Nanobody variants against the cell division protein ZapA

The target was the cell division protein ZapA from Bacillota.

Target sequence: MSSQANRVEVEILGEHYTLKGHESPEYMLMVAHQVNKRMNEIRQRNNKLSLNKVAVLSAINLVDELIKLQQEYNNLLQMIEPEKTNCSAE

Starting nanobody, numbered sequentially along the chain: QVQLVESGGGLVQAGGSLRLSCGASGTVNEDTVLGWYRQASGKQRELVASIVSDSMKAYADSVKGRFTISRDNAKNTVYLQMNSLKPEDTAVYYCKAFIDLRGRPYDYWGQGTQVTVSS

In silico complex, binder last:
């Protein structure tokens, strides 16, 4: 059994990529669009950075956002489920 | 809310060209993904092309090199330039808008315009 992957063509900071995935073409274009916006923002702050350095900085920023979002999610879980492992048993 | 109005369909000889237009109104902006789908008689609706920007496009393999999607943000209009038309391109062509709001997708469709390619 096989499923057909979708393909979209995108350009990020002037470089061409073919993205393949099982998500809709619209979703894949949306994600690529957001990546390109983030990388252009970094490039605007320092237009002499190489593509590789812009990509690494973008990844660092995204991981930072992910970690902070996970912390916020965990804080909300603590407020909803006070009996969990953070509750004093005694 | 998004409203989509297609125009430019018609009858054309094989090898000819046709340009479709879709005017978008409502909550459409530069982050909206716009596109064209088609449905031939007795077949499922299939992607033809999608665009968010000039550098962010998708095409069906069957139309690559023959069709070009573009958009004019000042007019909120998406275009499909169809060249080297074949009888198998005959279908109703639908404009589509895709908007993702806080992780929730919204799809909007036009009424469709008929394209008929005669041999």
């Amino acid at each position: 059994m096989s499923s057909q992957a979708n393909r979209v063509e995108v350009e990020i900071l002037g470089e061409h990529y073919t993205l393949k995935g099982h998500e809709s073409p619209e979703y894949m274009l949306m994600v690529a669009h957001q990546v390109n916006k983030r990388m252009n923002e970094i490039r605007q702050r320092n237009n002499k950075l190489s593509l590789n350095k812009v990509a690494v900085l973008s990844a660092i920023n995204l991981v930072d956002e992910l970690i902070k979002l996970q912390q916020e999610y965990n804080n909300l879980l603590q407020m909803i489920e006070p009996e969990k492992t953070n509750c004093s048993a005694e | 809310q998004v409203q989509l109005v297609e125009s430019g369909g018609g009858l054309v000889q094989a090898g000819g060209s046709l340009r479709l237009s879709c005017g978008a109104s409502g909550t459409v902006n530069e982050d909206t993904v716009l596109g064209w789908y088609r449905q031939a008689s007795g077949k499922q609706r299939e992607l033809v092309a999608s665009i968010v920007s000039d550098s962010m496009k998708a095409y069906a393999d069957s139309v690559k090199g023959r069709f070009t999607i573009s958009r004019d943000n000042a007019k909120n209009t998406v275009y499909l330039q169809m060249n080297s038309l074949k009888p198998e391109d005959t279908a109703v062509y639908y404009c589509k808008a895709f908007i993702d709001l806080r992780g929730r997708p919204y799809d909007y469709w036009g009424q469709g315009t008929q394209v008929t390619v005669s041999s």

All structures and outcomes described here were predicted by a model, and none was measured experimentally.

The first variant to consider was V33→S/S50→K/I51→W, which was predicted to worsen binding greatly. In the starting binder, V33 of CDR1 lay against E26 and M30 on the target's helix, while S50 and I51 of CDR2 grazed target L29. The variant could not be placed reliably. Crowding by the larger side chains or loss of the valine's nonpolar surface may have been responsible, and the starting design remained the current lead.

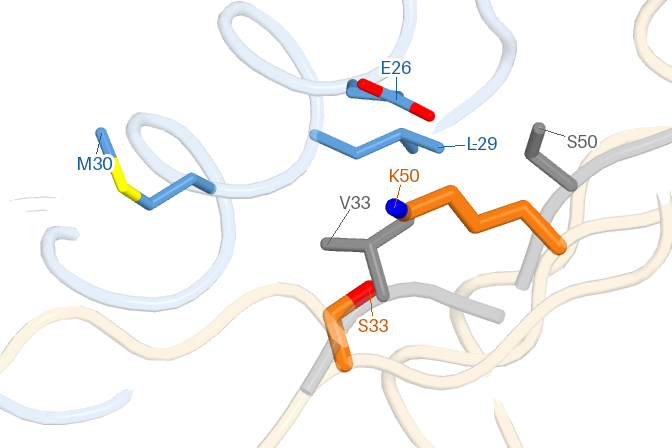
Binder swaps V33→S and S50→K near target E26, L29 and M30, with old side chains in gray, new ones in orange and target residues in blue. Only one of the repeated predictions is pictured each time, with dashes for its possible hydrogen bonds; the text goes by what most predictions agree on, which may be fewer bonds.

Predicted binding with D31→S/A58→R worsened. Binder D31 had formed a hydrogen bond to target H33 and a salt bridge to K37. Serine kept neither, although the binder's neighboring E30 took over the salt bridge. In CDR2, A58 had rested on V8 of the target's strand, whereas arginine met P25, and binder S55 lost its backbone bond to target E11. These losses probably outweighed the gains, and neither swap was kept.

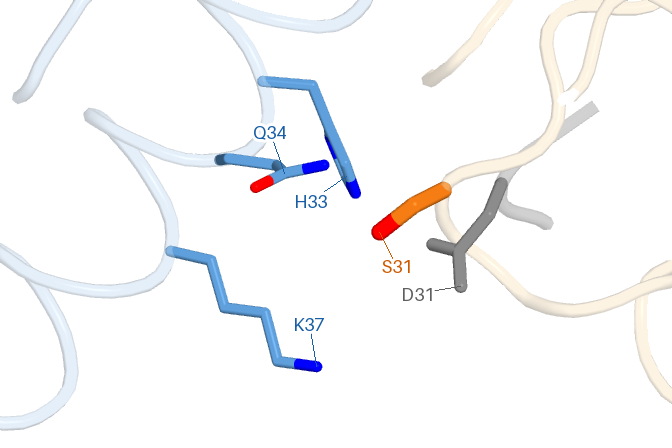
Binder swap D31→S beside target H33, Q34 and K37.

In summary, E30→D/S55→K was a predicted improvement. The contacts did not explain it: binder residue 30 still only brushed target H33, and K55 lay against target E11 with the same backbone hydrogen bond as serine. Lysine may have complemented that glutamate's charge, although no salt bridge appeared. This variant became the current lead.

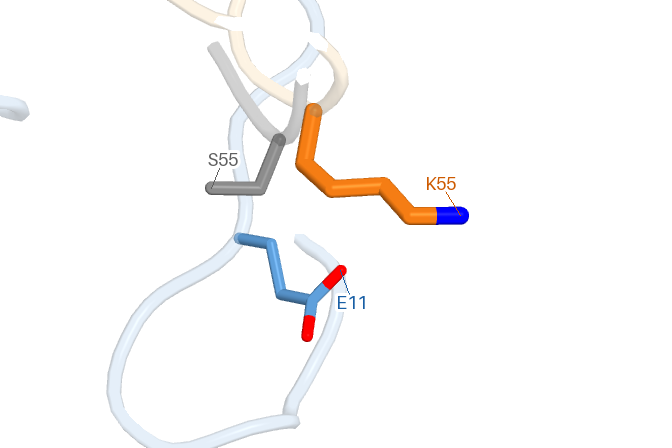
Binder swap S55→K beside target E11.

According to the structural model, I51→L/F98→L decreased binding. Binder residue 51 remained marginal to target L29. In CDR3, F98 had covered target E26, Y27 and M30, and the smaller leucine no longer reached Y27. That loss may have contributed, but the two swaps were not separated, and both were dropped.

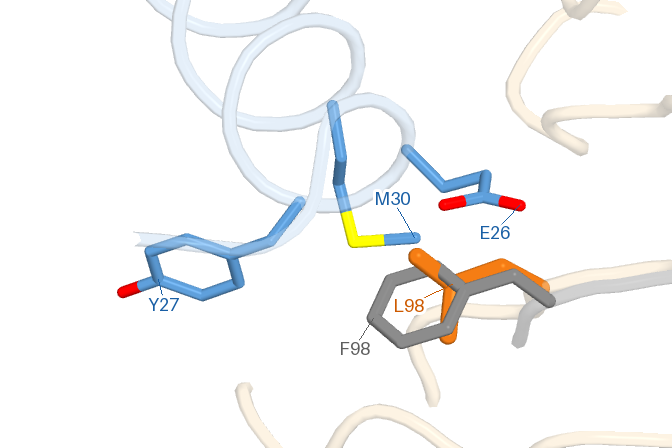
Binder swap F98→L beside target E26, Y27 and M30.

Overall, S50→T/F98→D pushed predicted binding far downward. Binder T50 sat more closely against target E26 and L29 than serine had. However, D98 gave up the phenylalanine's packing and put a negative charge near target E26, a likely source of repulsion. Binder K55 and K57 also lost their backbone bonds to E11 and E9 on the target's strand. The current lead stood.

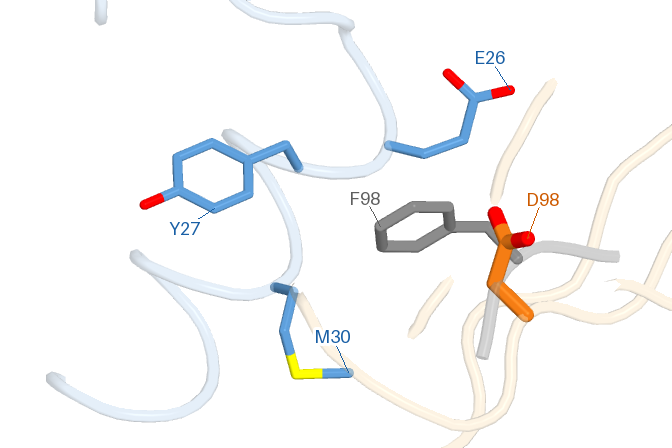
Binder swap F98→D beside target E26, Y27 and M30.

Versus the current lead, D31→N/V52→I/A58→Y was predicted to bind better. Binder N31 hydrogen-bonded to target H33, Q34 and K37, and the salt bridge to K37 passed from binder residue 31 to D30. In CDR2, I52 added target L29 to the valine's contact with H33, and Y58 spanned target V8 and P25 where alanine had reached only V8. Wider nonpolar coverage and an amide able to both donate and accept hydrogen bonds plausibly outweighed the loss of binder K55's backbone bond to target E11. All three swaps were carried forward.

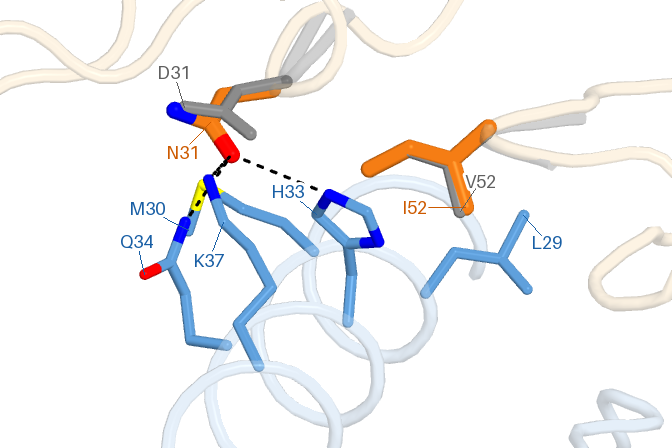
Binder swaps D31→N and V52→I near target L29, M30, H33, Q34 and K37.

Next came D30→E/K55→G/Y58→A, which was expected to weaken binding. Binder E30 kept the salt bridge to target K37, but the adjacent N31 lost its hydrogen bonds to the helix. G55 had no lasting contact where lysine had met target E11, and A58 retained target V8 but not P25. With losses at several sites, the salt bridge alone appeared insufficient, and the variant was discarded.

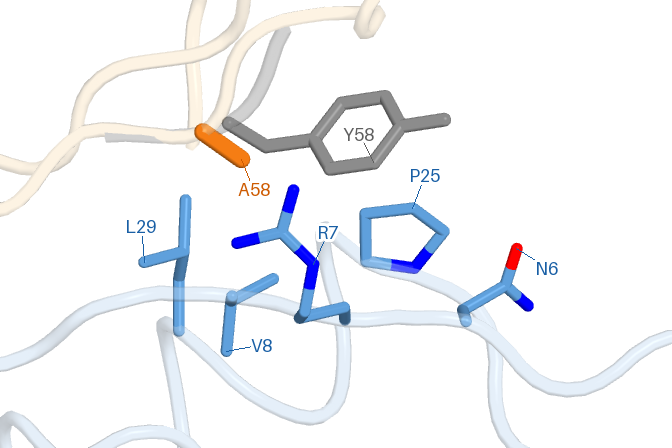
Binder swap Y58→A near target R7, V8, P25 and L29.

Predicted binding with F98→L/D100→R held about level. In the current lead, binder F98 touched target E26 and M30, while leucine touched only E26. Binder residue 100 in CDR3 lay against target M30 as either aspartate or arginine. This suggested that its charge mattered little and that leucine at 98 could be tolerated, although opposing effects might have canceled. The swaps were not adopted.

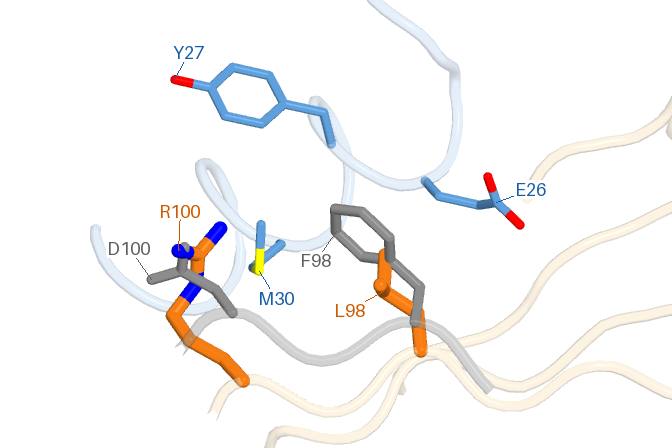
Binder swaps F98→L and D100→R near target E26, Y27 and M30.

The summary for K55→N/Y58→A/F98→L was a large predicted setback. Binder N55 gained hydrogen bonds to target E11, including the backbone pairing, and L98 retained target E26 and M30. However, A58 again fell short of target P25, and binder I52 lost target L29. The extra polar bonds apparently did not compensate for thinner nonpolar packing, and the current lead was retained.

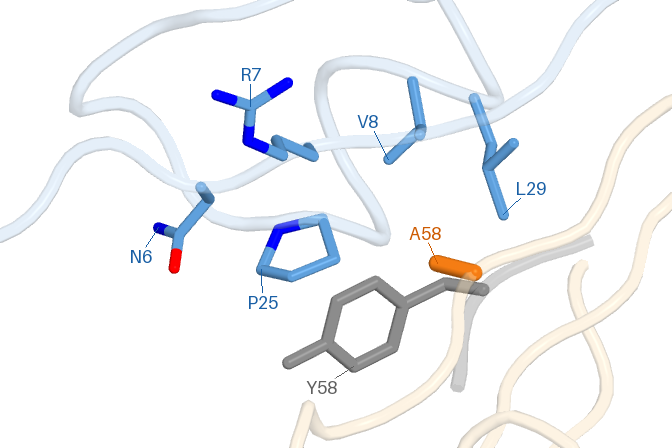
Binder swap Y58→A near target V8, P25 and L29.

In the structural model, N31→D/S50→Y/Y58→F decreased binding sharply. No dependable arrangement emerged, so the fate of binder N31's bonds to the helix and Y58's contacts with target V8 and P25 was unknown. Aspartate at 31 had been accommodated earlier, and phenylalanine removed only a hydroxyl. Bulk at binder position 50, close to target E26 and L29, was therefore the likeliest cause, as it may have been with lysine. None of the swaps was kept.

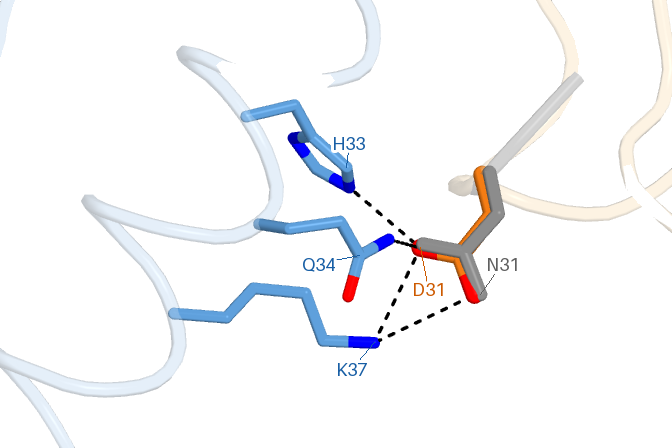
Binder swap N31→D beside target H33, Q34 and K37.

Taken together, D30→N/Y58→N drove predicted binding steeply downward. Binder N30 retained the backbone hydrogen bond to target H33 but, being neutral, could not form the salt bridge to K37. The small, polar N58 touched target V8 without reaching P25, and the adjacent binder K57 lost its backbone bond to target E9. The grip on both helix and strand seemed to loosen, and the variant was rejected.

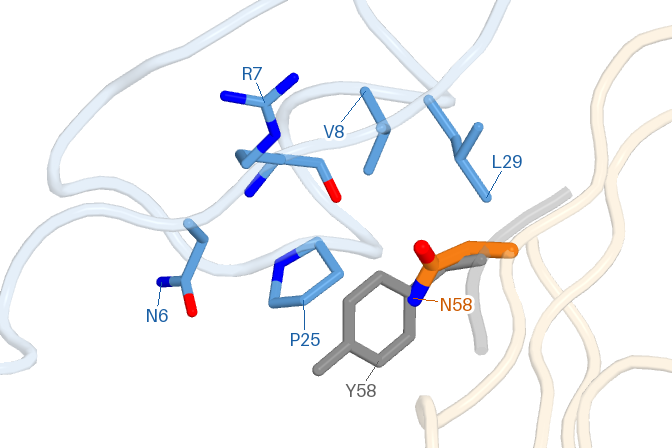
Binder swap Y58→N near target R7, V8, P25 and L29.

Compared with the current lead, N31→S/Y58→P/F98→W was predicted to bind worse. Binder S31 kept only the bond to target Q34, while W98 added target Y27 to the phenylalanine's contacts. P58 touched target L29 instead of V8 and P25, and the backbone bond from binder K57 to target E9 disappeared, perhaps because proline distorted that stretch of chain. The added helix packing did not appear to offset these losses, and the lead was unchanged.

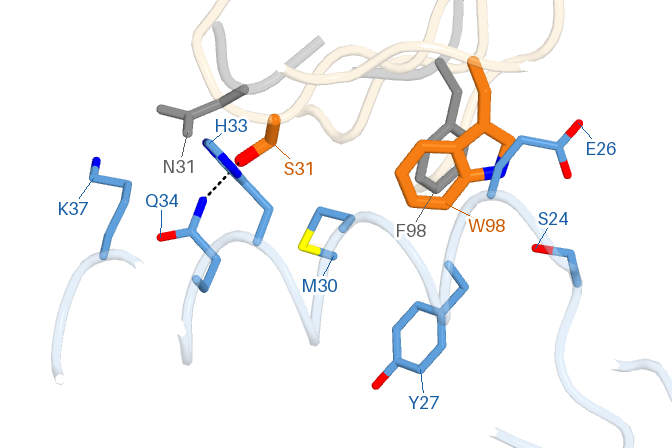
Binder swaps F98→W and N31→S near target E26, Y27, M30, H33, Q34 and K37.

The next variant, D30→Q/I52→V/M56→H, was predicted to worsen binding. Binder Q30 lost the salt bridge to target K37, while V52 still touched target L29 and H33. In CDR2, M56 had lain between V10 on the target's strand and A32, H33 and N36 on its helix. Histidine bonded to the backbone of target E11 but left A32 and H33, suggesting that flexible methionine fitted better. Binder K55 gained a salt bridge to target E11, but K57 lost its bond to E9. The swaps were dropped.

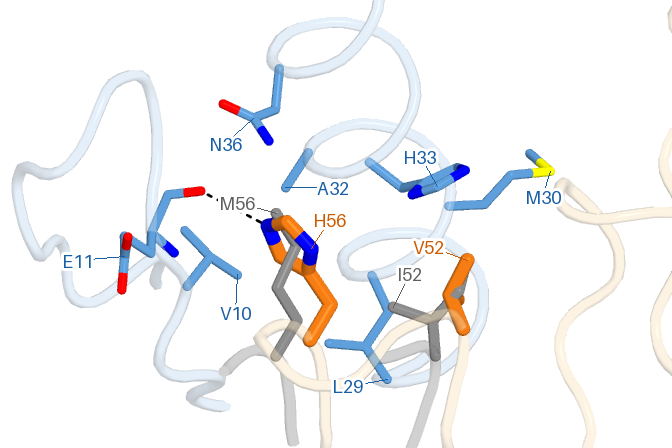
Binder swaps M56→H and I52→V near target V10, E11, L29, A32, H33 and N36.

Computed binding with I99→V/D100→N/P105→L improved. In the binder's CDR3, neither I99 nor P105 had made a persistent contact. V99 now brushed target M30, N100 lay against M30 as aspartate had, and L105 reached target Y27. Leucine against that aromatic ring offered the clearest explanation, although no variant isolated it. This design became the current lead.

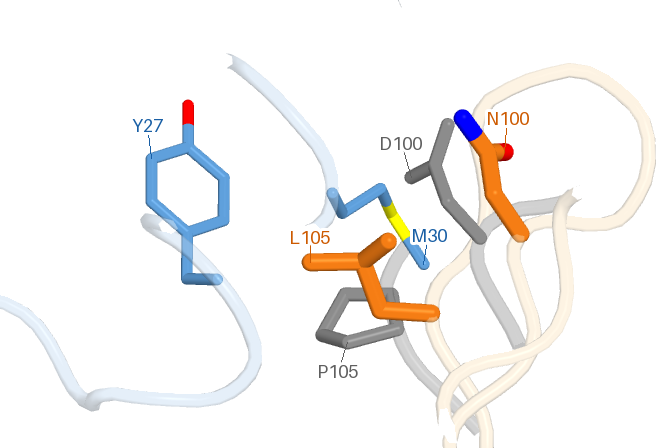
Binder swaps D100→N and P105→L beside target Y27 and M30.

In sum, V33→K/M56→L/Y58→D was a major predicted setback. The variant had no reliable position on the target. It introduced charges where binder V33 had met target E26 and M30 and where Y58 now covered target R7, V8 and P25, and it put a branched side chain in methionine's place between strand and helix. Any of these changes could have disrupted packing, and none was retained.

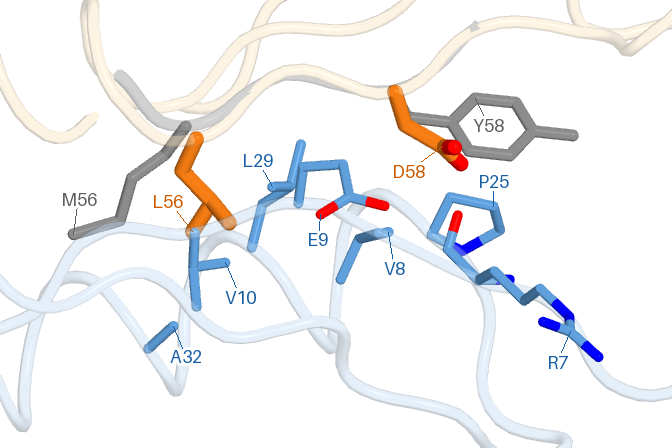
Binder swaps Y58→D and M56→L near target R7, V8, V10, P25 and A32, with the variant overlaid on the earlier design's pose.

According to the model, D30→Y/I51→M/I52→S reduced binding. Binder Y30 replaced the salt bridge to target K37 with a hydrogen bond and packing, while N31 lost its bonds to target Q34 and K37. M51 remained peripheral, and S52 only skimmed target L29 and H33, which isoleucine had covered. Weaker charge pairing and less nonpolar contact were both plausible causes. The current lead stood.

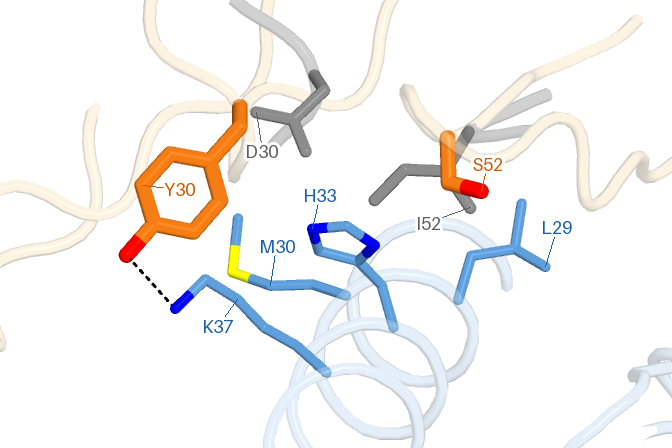
Binder swaps D30→Y and I52→S near target L29, M30, H33 and K37.

On balance, D30→M/L105→Y moved predicted binding downward. Binder Y105 kept target Y27 and also reached M30. However, the methionine at binder position 30 could not pair with target K37, N31 lost its bond to target Q34, and I52 lost target L29. The cost may thus have lain at position 30, leaving the merit of tyrosine at 105 unresolved. Neither swap was adopted.

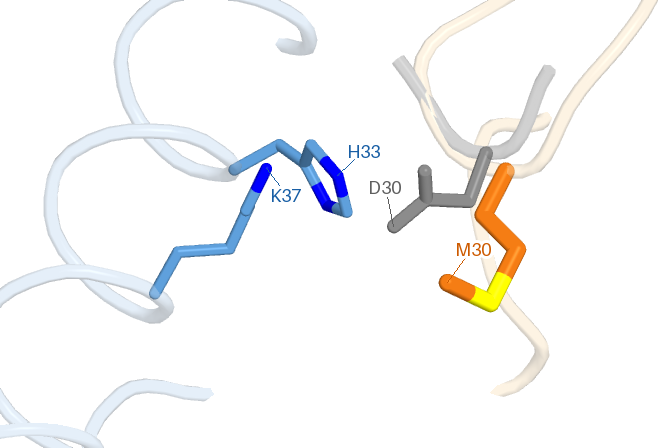
Binder swap D30→M beside target H33 and K37.

Against the current lead, N31→L/Y58→L/N100→G was expected to bind far worse. Binder L31 rested on target M30 and Q34 but lacked the amide's hydrogen bonds. L58 retained target V8 and P25 without R7, G100 scarcely reached target M30, and binder K57 lost its backbone bond to target E9. Nonpolar contact seemed a poor substitute for the polar bonds, and the variant was discarded.

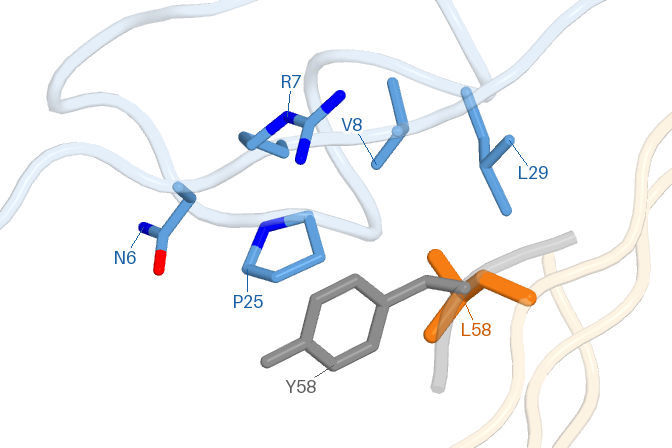
Binder swap Y58→L near target R7, V8, P25 and L29.

Consider also V33→S/I52→T, which was predicted to worsen binding. Binder S33 made no sustained contact where valine had met target E26 and M30, while T52 still touched target L29 and H33. Binder N31 lost its bond to target K37, and K55 and K57 lost their contacts with the strand. Both swaps made the surface facing the helix more polar, which probably loosened the fit, and neither was kept.

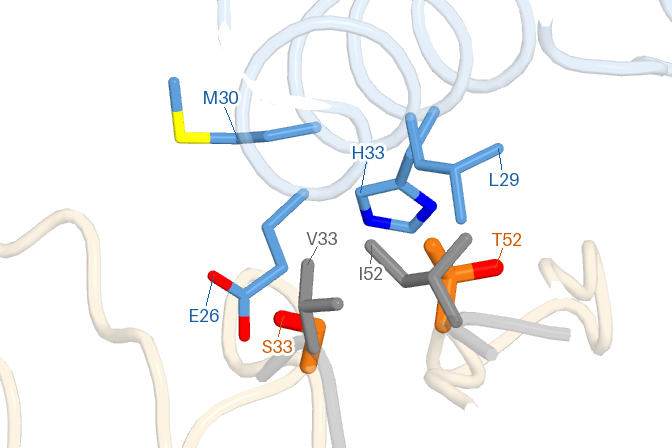
Binder swaps I52→T and V33→S near target E26, L29, M30 and H33.

The best design overall carried E30→D/D31→N/V52→I/S55→K/A58→Y/I99→V/D100→N/P105→L. It was predicted to bind far better than the starting nanobody, with moderate confidence in the modelled interface.

Final sequence: QVQLVESGGGLVQAGGSLRLSCGASGTVNDNTVLGWYRQASGKQRELVASIISDKMKYYADSVKGRFTISRDNAKNTVYLQMNSLKPEDTAVYYCKAFVNLRGRLYDYWGQGTQVTVSS

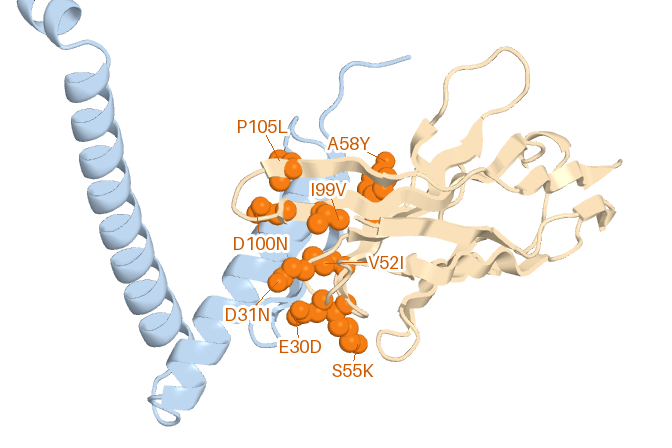
The final complex, with the target in pale blue, the binder in pale orange and side chains that differ from the start as orange spheres.

The predictions favored a binder that gripped the target's helix and adjacent strand together, although grouped swaps left each individual preference an inference. Along the helix, they favored nonpolar side chains at binder V33, I52, F98 and L105, covering target E26, Y27, L29, M30 and H33. The polar part of the helix suited a short acid at binder position 30, paired with target K37, and an amide at 31, bonded to H33, Q34 and K37. Binder Y37 and K96, which were never varied, supplied a hydrogen bond and a salt bridge to target E26.

Toward the strand, the predictions favored lysine at binder position 55 beside target E11, flexible methionine at 56 between target V10 and the helix, and tyrosine at 58 across target R7, V8 and P25. Every variant seen to lose the backbone bond from binder K57 to target E9 fared worse. The changes to avoid, on this computed evidence, were bulk at binder position 50, an acid at 98, polar or charged residues at 33, small polar residues at 52, and removal of the acid at 30, the amide at 31 or the tyrosine at 58.